# Tuning a minibinder against a head decoration protein

A proline sits in a loop at the heart of this site on the target, a head decoration protein of bacterial source. Around it lie hydrophobic side chains, including a phenylalanine, with arginines nearby. The binder is a helical miniprotein of 68 residues. All structures and outcomes here are computed rather than measured, and real binding may differ.

Target sequence: MPDRFSSNIPSLTSPATHGFVVTPSDTLDLSEATRAIYVGSGGALALRLLSGQTITFAGLAAGSILPVRADRILATGTTAGSLVGLV

Starting binder: LLEELKEDMRDALLDFVALGMSKSEIRRKFAGMLRLFVNFFKQQGEKDIPRVIREFNDVLEDVLKKVH

Computed backbone of the complex, before any changes:
Amino acid sequence: MPDRFSSNIPSLTSPATHGFVVTPSDTLDLSEATRAIYVGSGGALALRLLSGQTITFAGLAAGSILPVRADRILATGTTAGSLVGLV
Amino acid sequence: LLEELKEDMRDALLDFVALGMSKSEIRRKFAGMLRLFVNFFKQQGEKDIPRVIREFNDVLEDVLKKVH
């Protein structure tokens, strides 16, 4: 079976440092749901939570780390930049 | 919505514990993240912000009780 969350292997090698550059998109899902999002350049961040609910955090400061599990970062509504998805 | 964001916060804090982060550093990161969520709930028109803060603080304390 491919990727499964019920196969929980306890591991501290999880690459807390693993990150991927996010390109906001209204149509493409992230390749992996985030555990958090790093905001390099401040602004608003529109995202879709794993529940399917779309929300917007406004006024994020540069250097913020937002602890949300999101599967899409929307281009519409996002003015923050230099986004890194942390897994 | 509040319950989902509380669970997301819990997951992030538990990841910090698993990485061996100290209690003091976990509290510091929590404070920054709490501010982001509080501002979000203010934008939503939430009137009982002290309750929102208390609910997130309860999550933190629950996580810290599990740290050895």
């Amino acid at each position: 079976m491919p990727d499964r969350f019920s196969s929980n292997i306890p591991s501290l090698t999880s690459p807390a440092t693993h990150g991927f550059v996010v390109t906001p998109s209204d149509t493409l899902d992230l390749s992996e749901a985030t555990r958090a999002i790093y905001v390099g350049s401040g602004g608003a961040l529109a995202l879709r939570l794993l529940s399917g609910q779309t929300i917007t955090f406004a006024g994020l400061a540069a250097g913020s780390i937002l602890p949300v599990r999101a599967d899409r970062i929307l281009a519409t509504g996002t003015t923050a930049g230099s986004l890194v998805g942390l897994v | 919505l509040l319950e989902e964001l509380k669970e997301d916060m819990r997951d992030a804090l538990l990841d910090f514990v698993a990485l061996g982060m100290s209690k003091s550093e976990i509290r510091r990161k929590f404070a920054g993240m709490l501010r982001l969520f509080v501002n979000f709930f203010k934008q939503q028109g939430e009137k009982d912000i002290p309750r929102v803060i208390r609910e997130f603080n309860d999550v933190l304390e629950d996580v810290l009780k599990k740290v050895h």

Residues belong to the binder unless marked as the target's. At the start, M9, M33 and F37 gather around the proline, target P67, while D11 and D15 form salt bridges with target R69 and R35, respectively. Each mutant is built from, and compared with, the best design so far, called the current lead.

1. The short version for L5D, L19W and M33L: likely far worse binding. L5 rests against target L49, L19 grazes target L12 and S14, and M33 meets target P67. The mutant cannot be placed reliably, so its contacts are unknown. A charged aspartate beside a leucine is a plausible cause, though the other swaps may contribute.

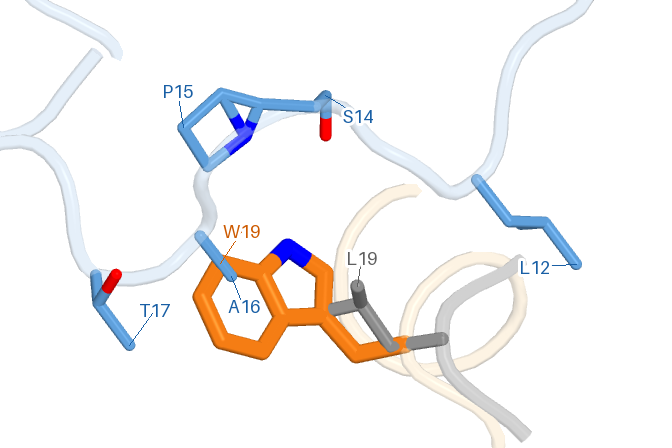
L19W laid onto the earlier pose near target L12, S14 and P15, with the old side chain gray, the new one orange and target residues blue. Throughout, dashed lines are the polar contacts of just the one model drawn; only those that persist from model to model count as bonds in the text.

2. Predicted affinity class for D11Y with F37R: severely compromised. No dependable binding position emerges. Tyrosine cannot reproduce the salt bridge from D11 to target R69, and arginine brings a charge to where F37 nestles among target F57, L66, P67 and V68. Either mismatch could account for the loss.

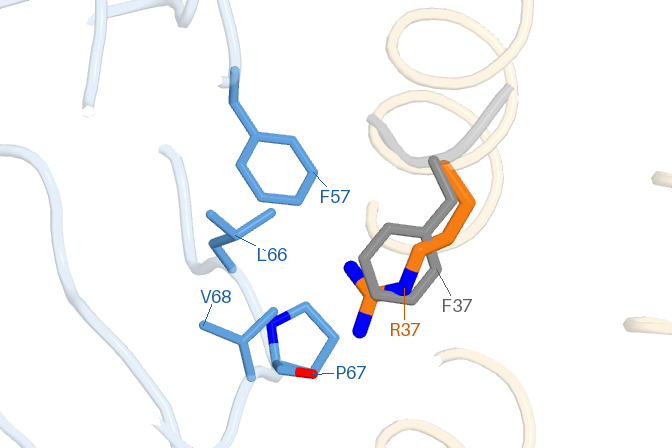
F37R laid onto the earlier pose, with target F57, L66, P67 and V68.

3. The binder is altered by L1Q, E4L, D15I and Q43V. Its predicted grip is thereby greatly loosened, and its placement becomes uncertain. In the current lead, L1 touches target I55, E4 hydrogen bonds to target S51, and D15 pairs with target R35, while Q43 is peripheral. Hydrophobic side chains at 4 and 15 cannot make those polar links, which may explain part of the drop.

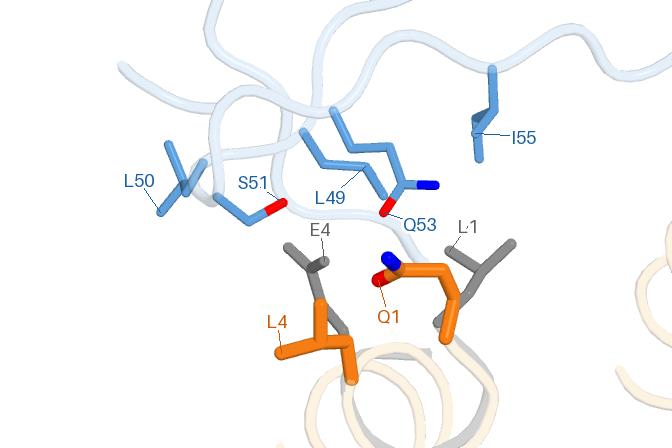
E4L and L1Q laid onto the earlier pose, near target L49, S51, Q53 and I55.

4. Predicted affinity for the L1Q, L5M, D8E and Q43I mutant goes down sharply. L1 and L5 lie against target I55 and L49, and D8 hydrogen bonds to the backbone of target R69. Glutamine is more polar than leucine, and glutamate reaches farther than aspartate, but without a trustworthy model of the complex the cause stays open.

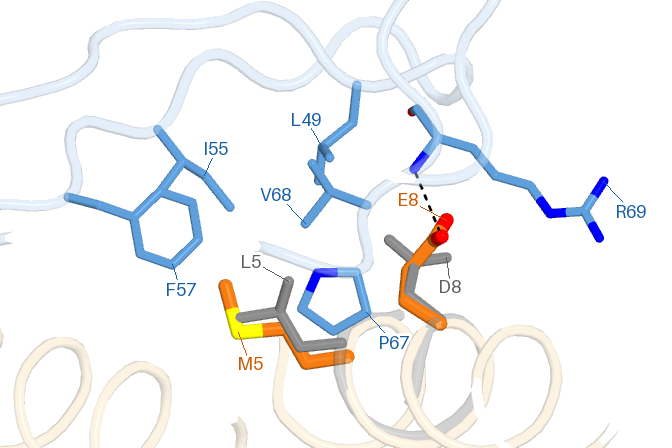
D8E and L5M, with target L49, I55, V68 and R69.

5. The short version for D8S and A18E: likely little change in binding. Serine only brushes target P67, V68 and R69, giving up the aspartate's packing and hydrogen bond. Position 18 has no lasting contact in either form. The D8 contacts therefore seem dispensable. The starting design remains the current lead.

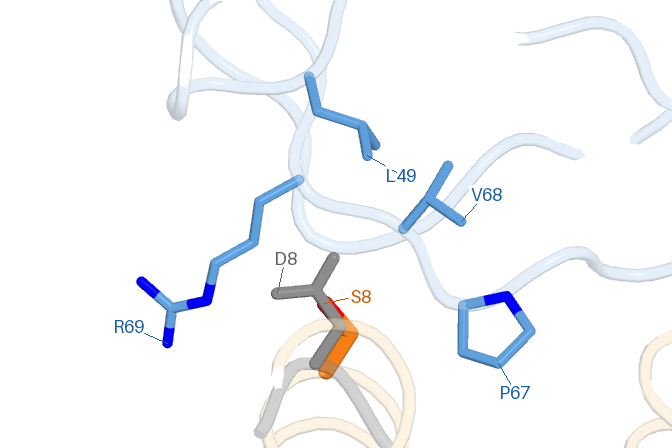
D8S beside target P67, V68 and R69.

6. Predicted affinity class for L5F, D8S, A12L and R35K: improved. Where L5 meets only target L49, F5 also reaches target I55, F57 and V68. L12 settles against target A36 and P67, whereas alanine only skims the proline. S8 makes light contact, and position 35 has no steady partner. Elsewhere, M33 gains target I65, and E4 loses its bond to the backbone of target S51. Fuller hydrophobic coverage from F5 and L12 is the likely benefit, though neither is tested alone. All four swaps pass into the current lead.

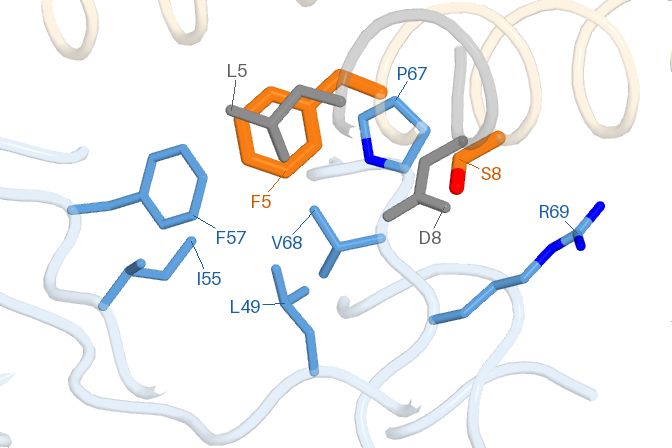
L5F and D8S, with target L49, I55, F57, V68 and R69.

7. The binder is altered by L19M, K29L and L36N. Its modelled grip is thereby tightened. Positions 19 and 29 make no stable contact before or after. L36 lies against target L60, S64 and L66, and the more polar asparagine keeps only target L60, so the contacts do not explain the gain. This mutant becomes the current lead.

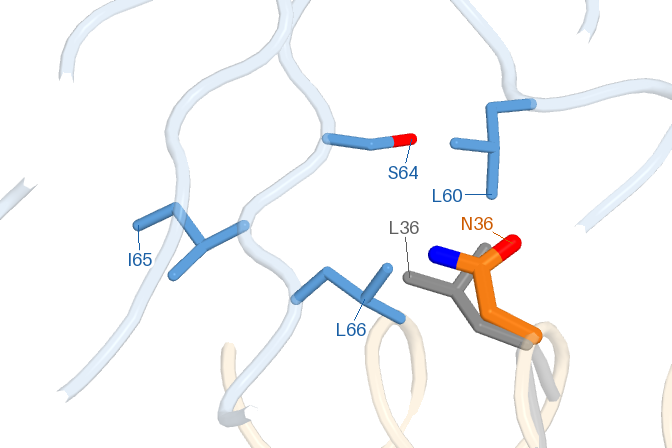
L36N near target L60, S64 and L66.

8. Predicted affinity for the E7R and F37L mutant goes down. L37 still touches target F57 and P67 but no longer reaches target V68, although N36 picks up target L66. R7 loses the glutamate's faint contact with target R69. Leucine probably fills this hydrophobic patch less well than an aromatic ring, and the charge reversal near an arginine may also cost something.

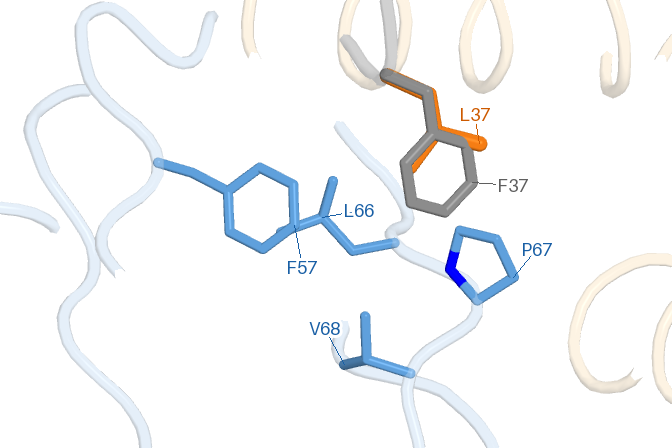
F37L among target F57, L66, P67 and V68.

9. The short version for E4L, S8W, N36L and Q43M: likely far worse binding. Much of the packing actually grows: W8 leaves target P67 for target L49, V68 and R69, L36 regains target S64 and L66, and M43 meets target A58. However, L4 cannot hydrogen bond to target S51, F5 loses target L49, and L1 loses target Q53. The bulky tryptophan may be crowding F5. Added hydrophobic contact does not guarantee a better prediction.

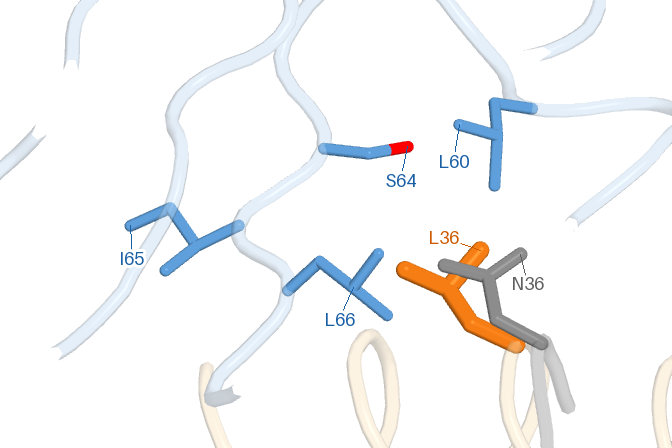
N36L near target L60, S64 and L66.

10. Predicted affinity class for S8D, F37Y and N57E: essentially unaltered. D8 adds a salt bridge to target R69. Y37 hydrogen bonds to the backbone of target P67 and meets target L66, but gives up target F57 and V68. Position 57 stays off the interface. Meanwhile, E4 loses its bond to target S51, and F5 loses target L49 and V68. Gains and losses appear to cancel, and the current lead stands.

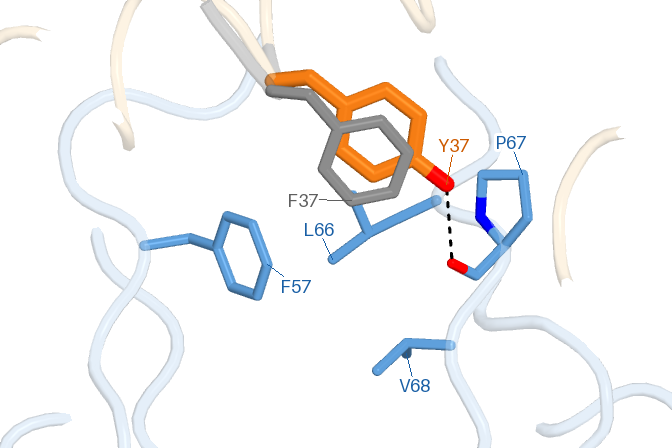
F37Y among target F57, L66, P67 and V68.

11. The binder is altered by S8V, L12I and Q43K. Its expected grip is thereby loosened. V8 adds contact with target V68 and R69, I12 trades target A36 for target R35, and K43 leans on target A58. Valine and isoleucine branch close to the backbone and can fit awkwardly in a helix, which may matter here, but the contacts give no clear cause.

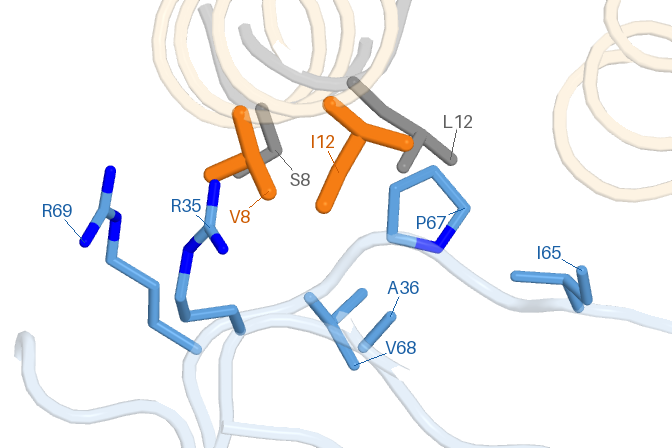
S8V and L12I, with target R35, A36, P67, V68 and R69.

12. Predicted affinity for the S8T, L12K and F37L mutant goes down. T8 adds target V68, but K12 loses target P67, and L37 parts from target F57 and V68. N36 gains a hydrogen bond to the backbone of target I65, while E4 and F5 lose target S51 and L49, respectively. As in mutant 8, leucine at 37 accompanies thinner packing and a decline, which suggests that the ring matters.

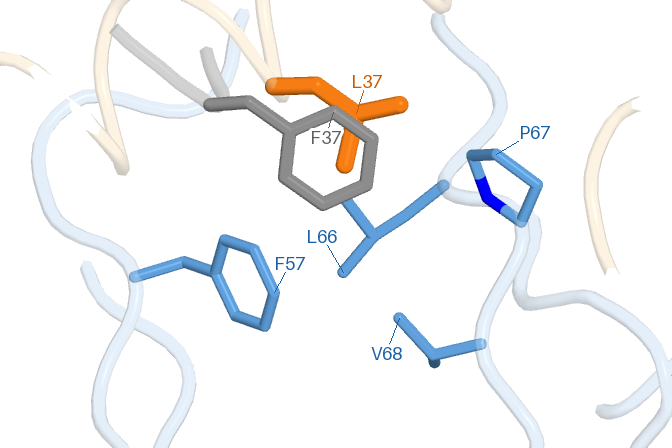
F37L, with target F57, L66, P67 and V68.

13. The short version for L1M and L12R: likely about the same binding. Position 1 shifts from target Q53 to target I55. R12 lets go of target A36 but stays on target P67, perhaps using the hydrocarbon part of its long side chain. Leucine thus seems not to be essential at 12. Neither swap is kept.

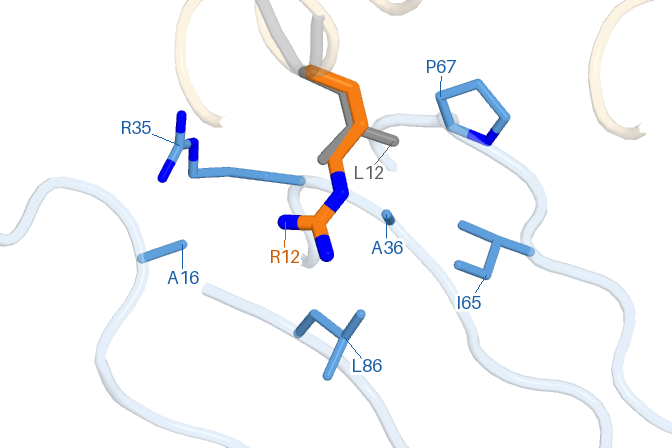
L12R near target R35, A36 and P67.

14. Predicted affinity class for N57E and K66E: improved. Both positions lie on the third helix, with no steady target contact before or after. On the first helix, D15 now packs against target R35 and M19 against target P15. The added negative charge may act indirectly, but the contacts do not show how. Both swaps join the current lead.

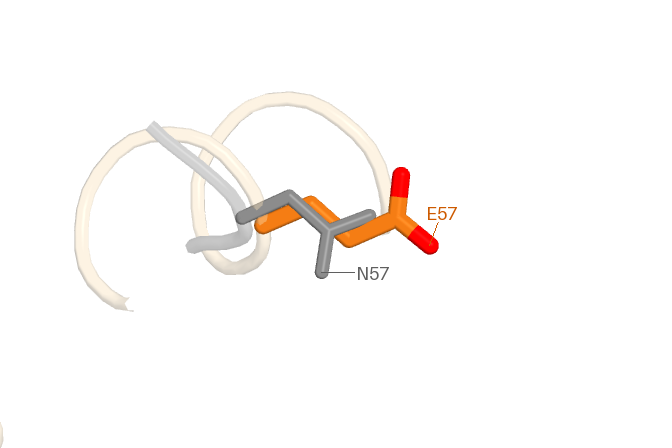
N57E, with no target residue close enough to be drawn.

15. The binder is altered by F5S and L29D. Its predicted grip is thereby greatly loosened, and no reliable complex emerges. Serine is too small and polar to cover target L49, I55, F57 and V68 as F5 does. Aspartate also puts a charge where L29 grazes target I65. Losing the ring is the likelier cause, although the swaps are not separated.

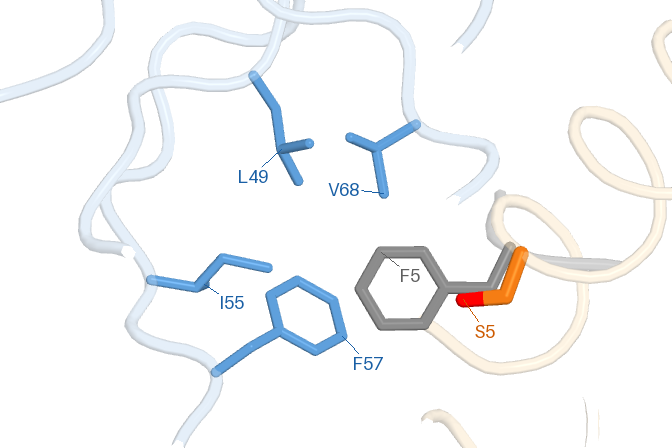
F5S facing target L49, I55, F57 and V68.

16. Predicted affinity for the D15L, F16L and F40I mutant goes down steeply. L15 still touches target R35 but cannot form the salt bridge. L16 loses the ring's contact with target P15, and I40 keeps target F57 while losing target I55 and T56. Elsewhere, F5 slips off target F57, and N36 exchanges its hydrogen bond to target S64 for extra packing. Each swap removes an interaction, so the cost may well be shared.

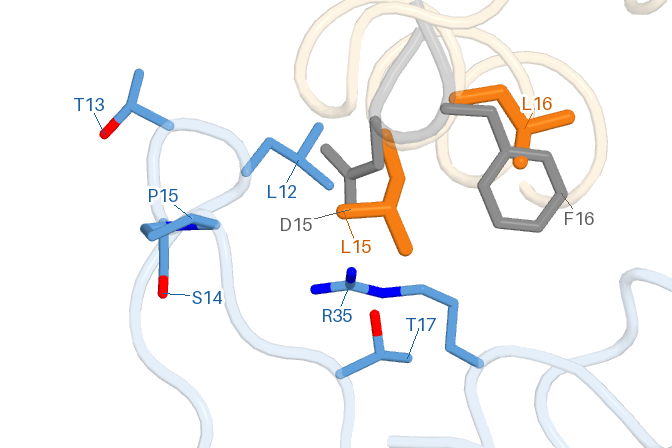
D15L and F16L near target S14, P15 and R35.

17. The short version for E4D, F5L, F16A and M19Q: likely worse binding. The shorter D4 misses the hydrogen bond to target S51, and L5 only skims target F57 and V68. Neither A16 nor Q19 holds on to target P15. L1 and L29 gain some packing, but M9, M33 and F37 each lose some. Shorter reach and reduced hydrophobic coverage plausibly explain the decline.

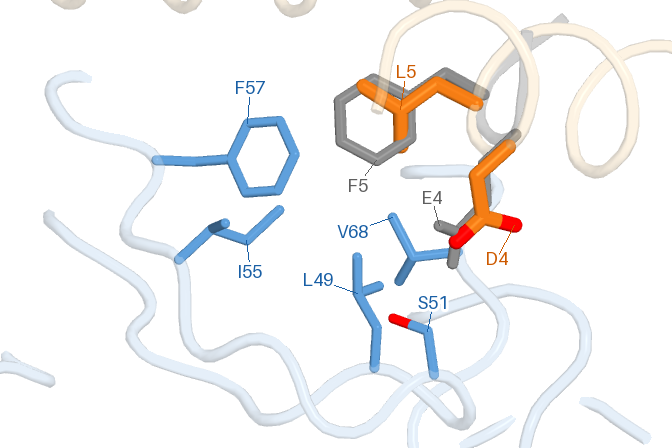
F5L and E4D, with target L49, S51, I55, F57 and V68.

The best design overall is mutant 14, which carries L5F, D8S, A12L, L19M, K29L, R35K, L36N, N57E and K66E. It is predicted to bind far better than the start, and its interface is modelled with confidence.

Final binder: LLEEFKESMRDLLLDFVAMGMSKSEIRRLFAGMLKNFVNFFKQQGEKDIPRVIREFEDVLEDVLKEVH

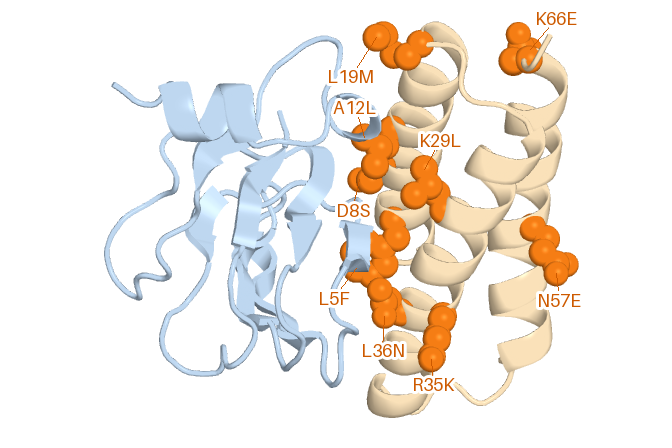
The whole final complex, with the target pale blue, the binder pale orange and side chains that differ from the start as orange spheres.

The predictions favor aromatic rings across the target's hydrophobic face: F5 on target L49, I55, F57 and V68, F37 on target F57, L66, P67 and V68, and F40 along target I55 to F57. M9, L12 and M33 surround target P67, while F16 and M19 cover target P15. Polar partners complete the interface, with E4 bonding to target S51, N36 to target S64, and the acidic D11 and D15 pairing with target R69 and R35.

There appears to be room for serine or aspartate at 8, arginine at 12 and tyrosine at 37. The predictions disfavor mutants that replace the rings with smaller or charged side chains, trade the acids at 4, 11 or 15 for uncharged bulk, or put a bulky or branched hydrophobic residue at 8. Because every mutant combines swaps, each of these preferences is an inference.